The target is small ribosomal subunit protein bS6.

Target sequence: MRKYELICIIKTNLDMEGIEQVTQNISDNIVNMGGQILNVDKIGRKKLGYEIDKLRDGFFVVFNIELPENKVADLKRYLKLNEDVIRELTTVQEKVKVAS

Starting binder sequence: DMIPRKILKKVVKMANDQFKKGDLSFEAVQNLERKITKTLIKEAGLPKKLAVYLAKKIIFFAFMGFTLEEIEEYVKEFKKEYLAANQ

The predicted pose of the binder on its target:
């Protein structure tokens, strides 16, 4: 089990109900892989700094998760095959003491 | 400042240049993180563990399209929380 921070860019041709369903499906897949959802933050629509599949904006969702290290490749494969996810960025969380 | 603005501008540019190339593979992002970490240690004087953490956050916010000013504000608020937790 390791902590990861995942950014998903979701297609903006979906309505909010569709975006919520995609977000829930990603969460369910993480849980099915033996992971845990620590936090989900729906950032909202933002312009892309680069064009992806001729899209100029995307709906950004940030997941803070725990996932077995040997499942990271499976998660990235799922996200790449998800036609509603334009791009993803996965980074390992580093433990640093912060006030809470 | 935990990261001088000049240094922060440099590492944000490194991230944006990588994103412009379009190679966001796990390996490419790890290499970017390593480069930014080294810059933060050498040029901003950060301890290694803190530099690794902030490099990941800078990459994260740059990917999301945050401006240099917004990332600078995050680093200032993080410094406040970090100092409180490590008294």
């Amino acid at each position: 089990m390791r902590k990861y921070e995942l950014i998903c860019i979701i297609k903006t041709n979906l309505d909010m109900e569709g975006i919520e369903q995609v977000t829930q499906n990603i969460s369910d897949n993480i849980v099915n892989m033996g992971g845990q959802i620590l936090n989900v933050d729906k950032i909202g629509r933002k312009k892309l700094g680069y064009e992806i599949d001729k899209l100029r904006d995307g709906f950004f969702v940030v997941f803070n998760i725990e996932l077995p290290e040997n499942k990271v490749a499976d998660l990235k494969r799922y996200l790449k095959l998800n036609e509603d996810v334009i791009r993803e960025l996965t980074t390992v969380q580093e433990k640093v003491k912060v006030a809470s | 400042d935990m990261i001088p603005r000049k240094i922060l501008k440099k590492v944000v540019k490194m991230a944006n240049d990588q994103f412009k190339k379009g190679d966001l593979s796990f390996e490419a992002v790890q290499n970017l993180e390593r480069k930014i970490t080294k810059t933060l240690i050498k040029e901003a004087g950060l301890p290694k563990k803190l530099a690794v953490y902030l490099a990941k956050k800078i990459i994260f916010f740059a990917f999301m399209g945050f401006t240099l000013e917004e990332i600078e504000e995050y680093v200032k608020e993080f410094k406040k929380e970090y100092l409180a937790a490590n008294q």

Every structure and binding effect described here is computed, not measured.

## Step 1: F19→V and V29→Y

The F19→V, V29→Y variant is predicted to engage the target less strongly than the starting design, which remains the incumbent. Binder F19, in helix 1, lies against target Y50, and V29, in helix 2, against target L89. The variant cannot be placed reliably on the target, so there are no new contacts to show which substitution is responsible.

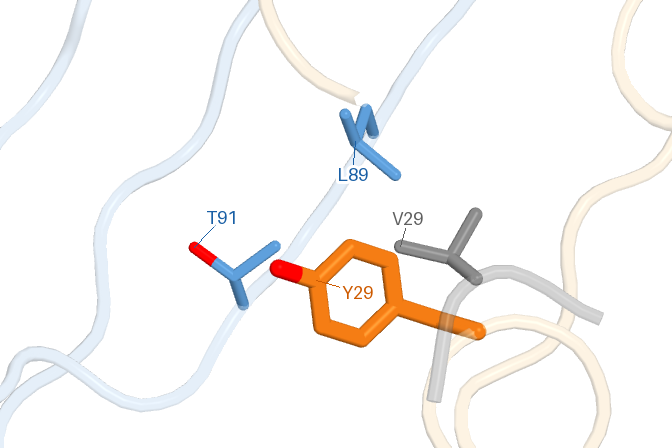
V29→Y beside target L89 and T91, with the old side chain in gray, the new one in orange and target residues in blue. Only one of the repeated predictions is pictured each time, with dashes for its possible hydrogen bonds; the text goes by what most predictions agree on, which may be fewer bonds.

## Step 2: F60→Q

With F60→Q, predicted binding comes out far stronger than for the incumbent, and the substitution is carried forward. In binder helix 3, the phenylalanine rests on target E5, I7 and V62. Glutamine keeps the I7 contact and hydrogen-bonds to target E5 and T91. The likely benefit is that these polar groups now have a partner where they had a nonpolar ring. Elsewhere, binder A85 reaches target A99, while binder L24 and Y82 lose their packing on target R87 and V96.

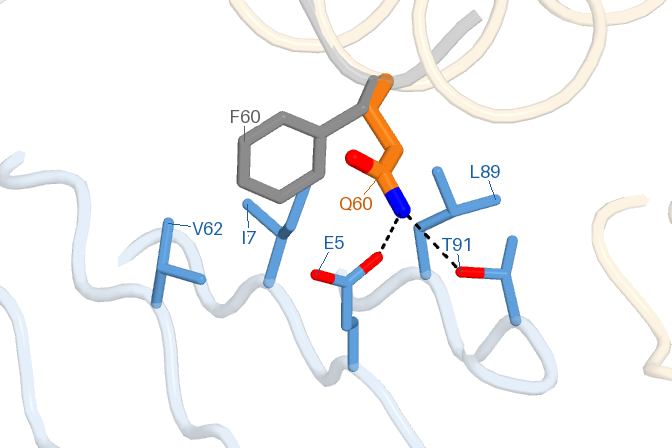
F60→Q among target E5, I7, V62, L89 and T91.

## Step 3: S25→Q

Against the incumbent, S25→Q likely ties on predicted binding and is not kept. Serine and glutamine both only graze target K76 from this binder loop, so the longer side chain finds no firm partner. Binder L24 regains its packing on target R87, with no evident benefit.

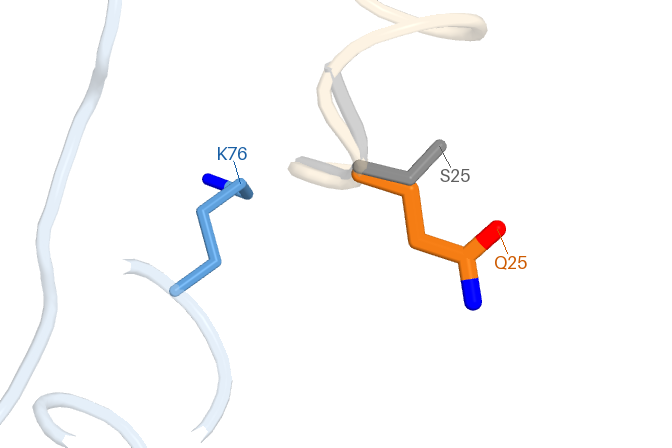
S25→Q near target K76.

## Step 4: E33→K and E81→K

The E33→K, E81→K variant is expected to show stronger binding than the incumbent, and takes its place. In binder helix 2, E33 only brushes target T91, whereas K33 forms a salt bridge with target E94. In helix 4, K81 keeps the backbone hydrogen bond with target A99 and adds packing on target V98.

Binder K56 also shifts from target V92 to T91 and takes over the salt bridge to target E5 from binder K57. A positive charge suits the neighborhood of E94, but the gain cannot be assigned to either lysine alone.

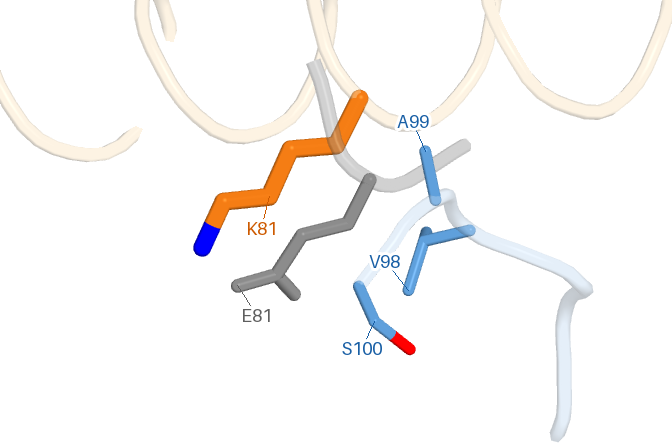
E81→K alongside target V98, A99 and S100.

## Step 5: F66→D and A85→Q

The predicted binding outcome for F66→D with A85→Q, relative to the incumbent, is a large loss, and both are dropped. Binder loop position 66 trades packing on target K46 for a salt bridge with it. In helix 4, A85 fits against target K97, V98 and A99, but glutamine touches only V98.

Binder Y53 and F78 lose their packing on target E94 and V96, and binder K81 loses its backbone bond to A99. This suggests a loosened hold on the target's C-terminal tail, though neither substitution is isolated.

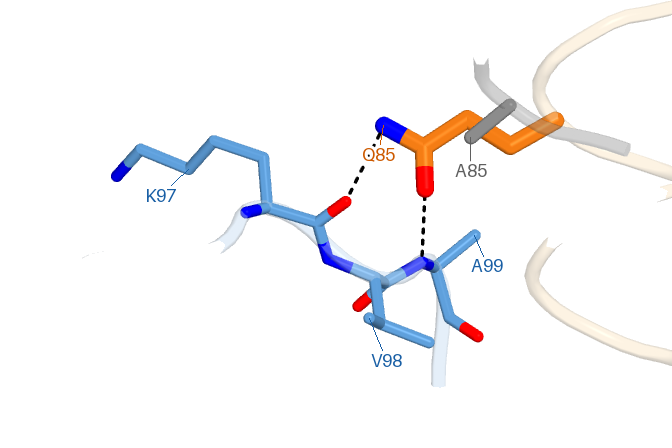
A85→Q facing target K97, V98 and A99.

## Step 6: F19→W

The F19→W variant is modelled as engaging the target less strongly than the incumbent, and is set aside. In the incumbent, binder F19 makes a backbone hydrogen bond to target R87. Tryptophan retains it and adds packing on target Y50, while binder K81 slips off target V98. These contacts do not clearly explain the loss, but they show that an added contact need not help.

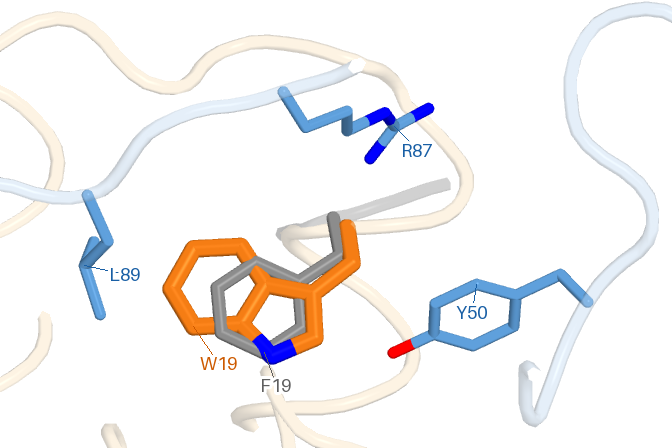
F19→W with target Y50, R87 and L89.

## Step 7: F19→W and F63→H

With F19→W and F63→H, computed binding comes out far weaker than for the incumbent, which stays. Binder F63, in helix 3, covers target I7, I9, R87, E88 and L89. Histidine holds only L89, and binder W19 now just skims target R87. Since F19→W alone costs less, the extra loss points to position 63, where a smaller, more polar ring probably suits the hydrophobic patch poorly.

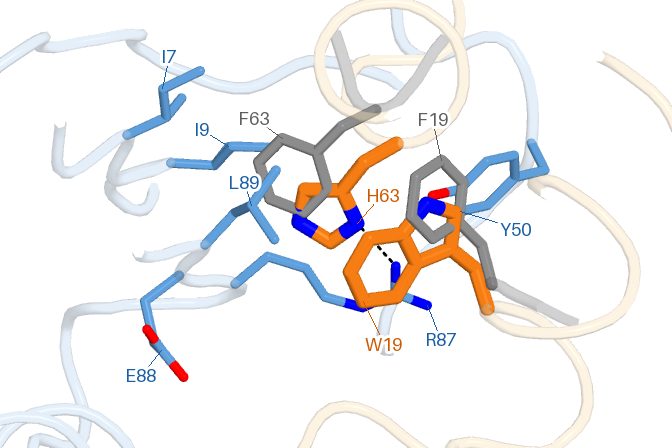
F63→H and F19→W amid target I7, I9, Y50, R87, E88 and L89.

## Step 8: Y82→L

Against the incumbent, Y82→L is predicted to tie on binding, so tyrosine stays. In binder helix 4, Y82 leans on target V96, while leucine leans on V98. Binder K81 loses its own V98 contact, and binder N86 its hydrogen bond to the backbone of target K97. The new packing may roughly offset what is given up.

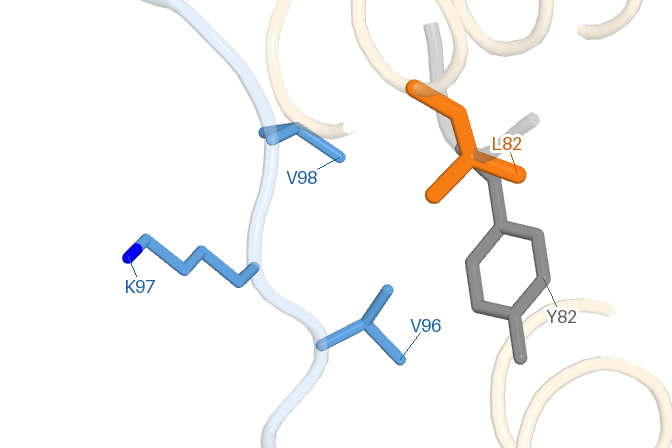
Y82→L next to target V96, K97 and V98.

## Step 9: F19→I and K56→V

The F19→I, K56→V variant is expected to bind more strongly than the incumbent, and both substitutions are carried forward. Binder I19 preserves the backbone hydrogen bond to target R87. In helix 3, V56 keeps the lysine's packing on target T91 but gives up its contact with E94 and its salt bridge with E5.

Binder K57 resumes that salt bridge, and binder Y53 gains contact with target K95. A compact valine may be enough over T91 when a neighbor supplies the charge, although its share of the gain cannot be separated from that of I19.

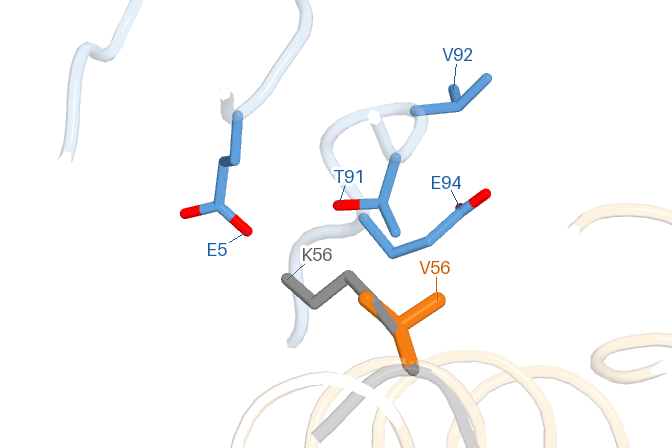
K56→V near target E5, T91, V92 and E94.

## Step 10: K49→Y and A85→W

For K49→Y with A85→W, the predicted binding outcome against the incumbent is a wash, and neither is kept. In binder helix 3, K49 hardly reaches target K95 and V96, whereas Y49 settles on V96, as does binder L50. W85 touches the same target residues as alanine, K97 through A99, and binder N86 loses its hydrogen bond to K97. The tail accommodates the added bulk without rewarding it.

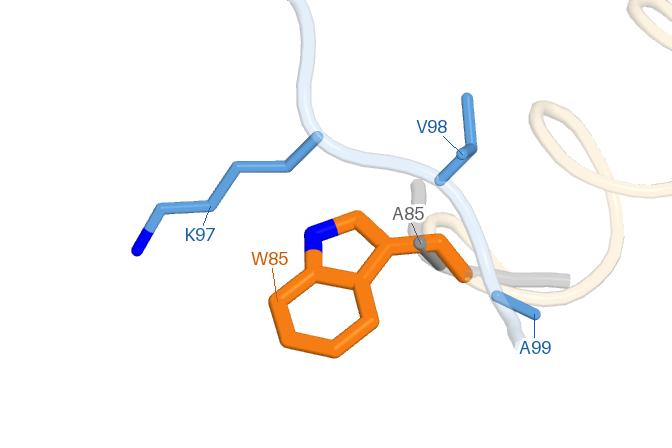
A85→W beside target K97, V98 and A99.

## Step 11: L24→F and L50→G

The L24→F, L50→G variant is predicted to engage the target far less strongly than the incumbent, and is dropped. Binder loop residue 24 keeps its backbone hydrogen bond to target K76 and gains packing on R87. Position 50 has only marginal contact with target V96 either way.

The losses fall elsewhere, as binder I19, Y53 and I59 give up contacts with target R87, K95 and L89, respectively. Glycine may destabilize helix 3, or the new ring may disturb R87; the pair leaves this open.

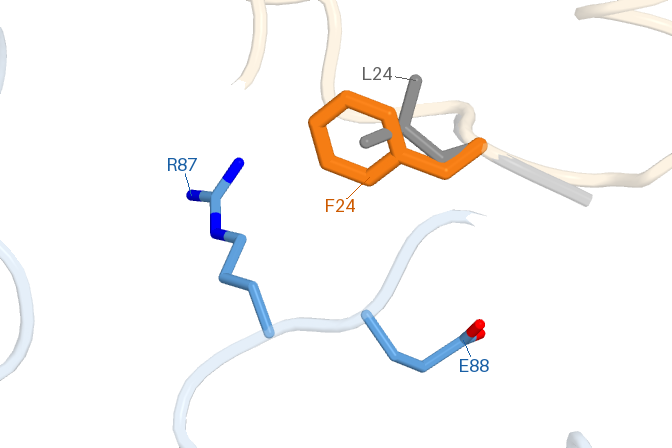
L24→F with target R87 and E88.

## Step 12: F66→D and K81→W

With F66→D and K81→W, modelled binding comes out about equal to that of the incumbent, which is retained. Binder D66 again replaces packing on target K46 with a salt bridge. W81 moves its packing from target V98 to A99 and keeps the backbone bond there. Because aspartate is tolerated here, A85→Q becomes the likelier cause of the loss in step 5, though the backgrounds differ.

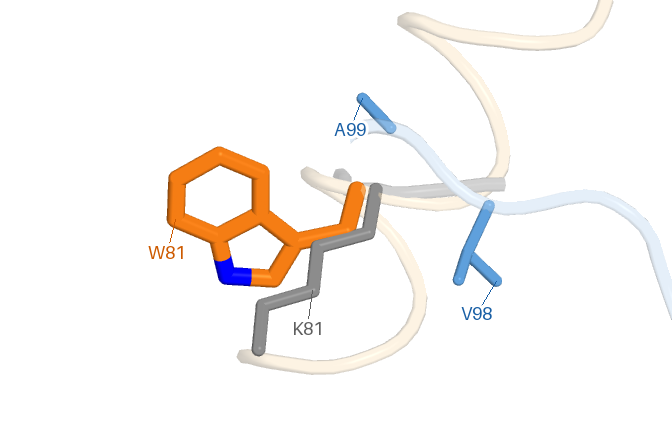
K81→W alongside target V98 and A99.

## Step 13: K33→V and K81→N

Against the incumbent, K33→V with K81→N likely ties on computed binding and is not adopted. Binder V33 loses the salt bridge to target E94 and finds no lasting replacement. N81 gives up packing on target V98 but keeps the backbone bond with A99. Neither lysine therefore seems essential, and the gain in step 4 may owe something to removing the glutamates.

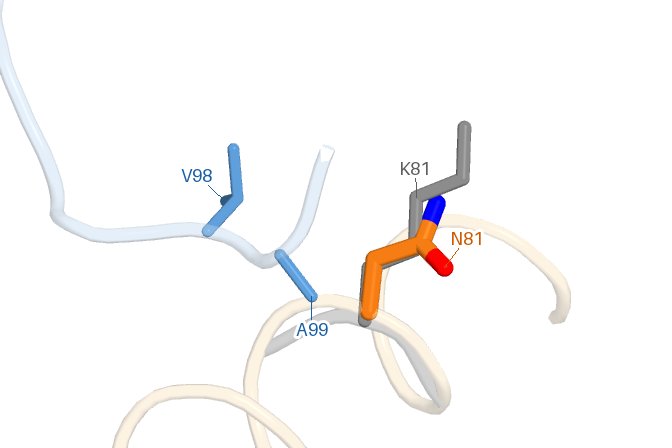
K81→N near target V98 and A99.

## Step 14: K49→W and Y82→E

The K49→W, Y82→E variant is expected to show far weaker binding than the incumbent, and is discarded. Binder W49 turns a glancing contact into packing on target V96 and K97. E82, however, only skims target V96 and V98, where tyrosine rested on V96.

Binder Y53 and F78 lose contact with target K95 and V98, and binder K81 loses its backbone bond to A99. Given that leucine is tolerated at 82, a charge facing two valines is a plausible cause, but W49 may contribute.

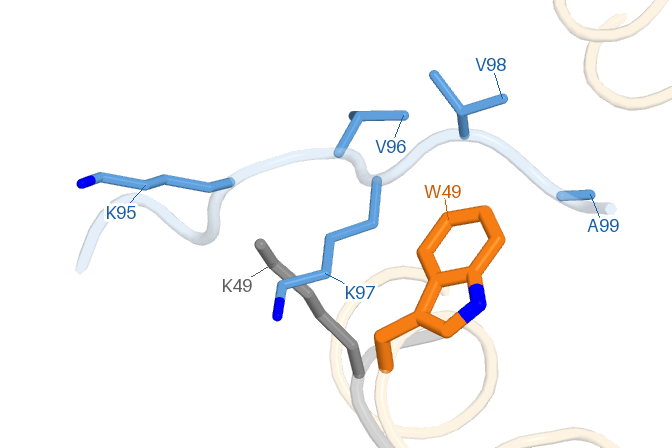
K49→W along target K95 through A99.

## Step 15: Q30→F and K33→G

Compared with the incumbent, the predicted binding outcome for Q30→F with K33→G is a large loss, so neither is kept. In binder helix 2, Q30 grazes target V92 and K33 pairs with target E94. The variant has no dependable bound structure to interpret. Losing the salt bridge is tolerated in step 13, so a glycine-weakened helix or crowding by phenylalanine is a more plausible guess.

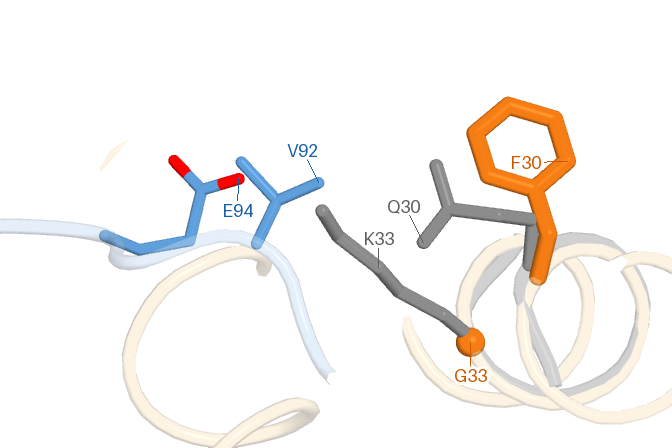
K33→G and Q30→F, overlaid on the incumbent's pose, with target V92 and E94.

## Step 16: F66→E

The F66→E variant is predicted to engage the target about as strongly as the incumbent, which stays. Glutamate exchanges the ring's packing on target K46 for a salt bridge, and binder Y82 loses contact with target V96. Lysine offers both a hydrocarbon stem and a charged tip, which may be why aromatic and acidic partners serve similarly.

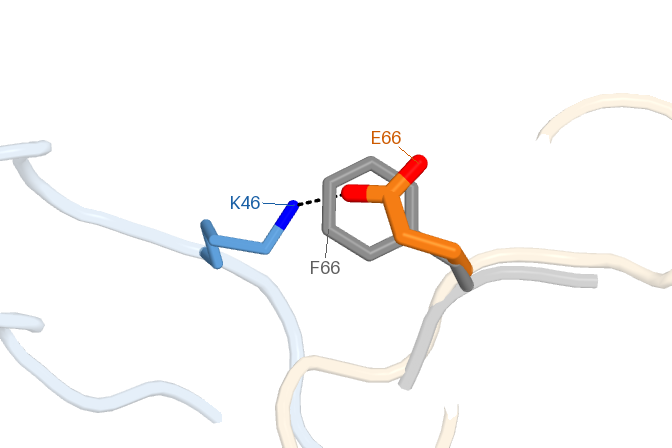
F66→E beside target K46.

## Step 17: F26→H and E73→K

With F26→H and E73→K, predicted binding comes out weaker than for the incumbent, and both are dropped. Binder F26, in helix 2, nestles among target Y4, V72, K76, T90 and V92, all of which histidine merely brushes. Binder Y53 also loses contact with target K95. Position 73, in helix 4, has no stable target contact either way, so lost packing at 26 is the likelier cause, though the charge reversal is not tested separately.

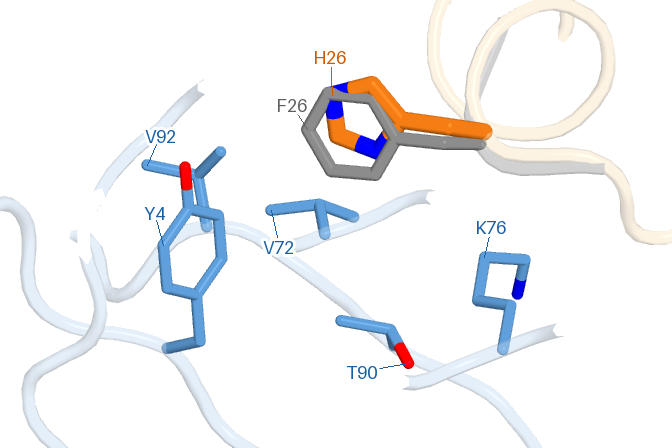
F26→H among target Y4, V72, K76, T90 and V92.

## Step 18: F78→W and A84→L

Against the incumbent, F78→W with A84→L likely loses on modelled binding and is set aside. Both sit in binder helix 4. W78 contacts target V96 and V98 just as phenylalanine does, and L84 firms up a faint contact with target A99. Binder Y53 loses its packing on target K95, but the contacts offer no clear explanation.

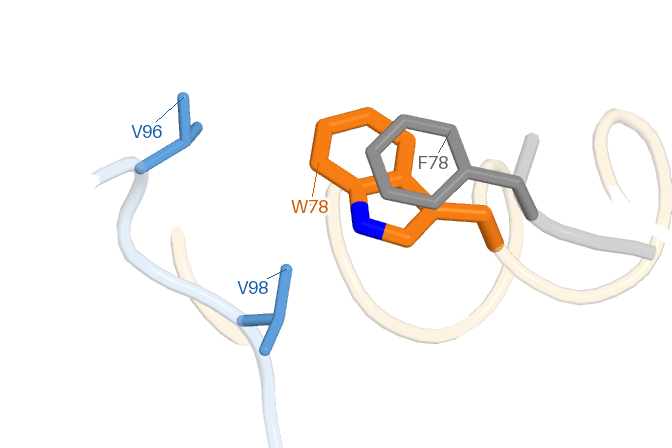
F78→W facing target V96 and V98.

## Step 19: K33→R and Q60→K

The K33→R, Q60→K variant is expected to bind far more weakly than the incumbent, and is not kept. Binder R33 preserves the salt bridge with target E94. K60 still touches target I7, but replaces the hydrogen bonds to E5 and T91 with a salt bridge to E5, while binder K57 loses its own. Lysine thus appears to displace an existing charge pair at the cost of glutamine's hydrogen bonds, although an effect of R33 cannot be excluded.

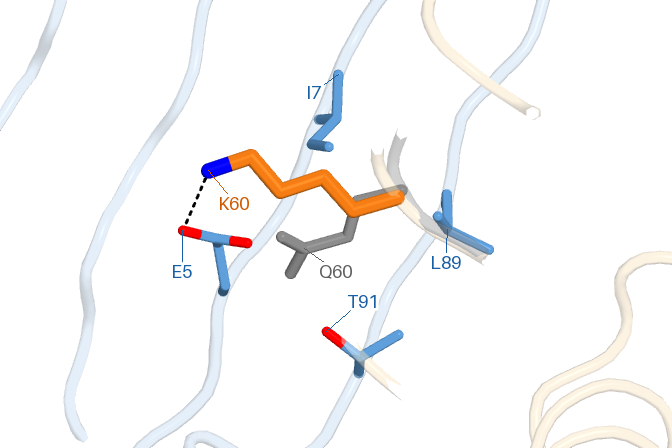
Q60→K with target E5, I7, L89 and T91.

## The resulting design and what the predictions favor

The best design overall is the incumbent from step 9, predicted to bind far more strongly than the start. It carries F19→I, E33→K, K56→V, F60→Q and E81→K.

Final binder sequence: DMIPRKILKKVVKMANDQIKKGDLSFEAVQNLKRKITKTLIKEAGLPKKLAVYLAVKIIQFAFMGFTLEEIEEYVKEFKKKYLAANQ

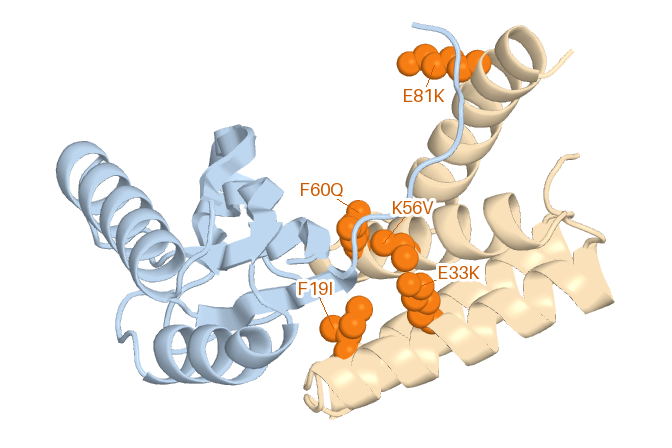
The whole final complex, with the target in pale blue, the binder in pale orange and side chains that differ from the start as orange spheres.

The predictions favor a neutral hydrogen-bonding side chain at binder position 60, facing target E5 and T91. Glutamine there gives the clearest single gain, and binder K57 complements it by pairing with E5. Around this polar site they favor hydrophobic packing: binder F63 over target I7, I9 and L89, and binder F26 in the patch around target Y4 and V72. Variants with histidine at either position fare worse. Binder V29, V56, I59 and M64 complete this surface, while I19 and L24 contribute backbone hydrogen bonds.

Along the target's tail, the favored arrangement sets binder Y53, F78 and a hydrophobic residue at 82 against target V96 and V98, and preserves the backbone bond from binder 81 to target A99. There is latitude in the side chains at binder 33 and 81, and position 66 accepts phenylalanine or an acid.

The predictions disfavor tryptophan at binder 19. On the less direct evidence of paired substitutions, they also disfavor lysine at 60, glutamate at 82, glutamine at 85 and glycine within helices 2 and 3, and they give no reward for simply adding bulk along the tail.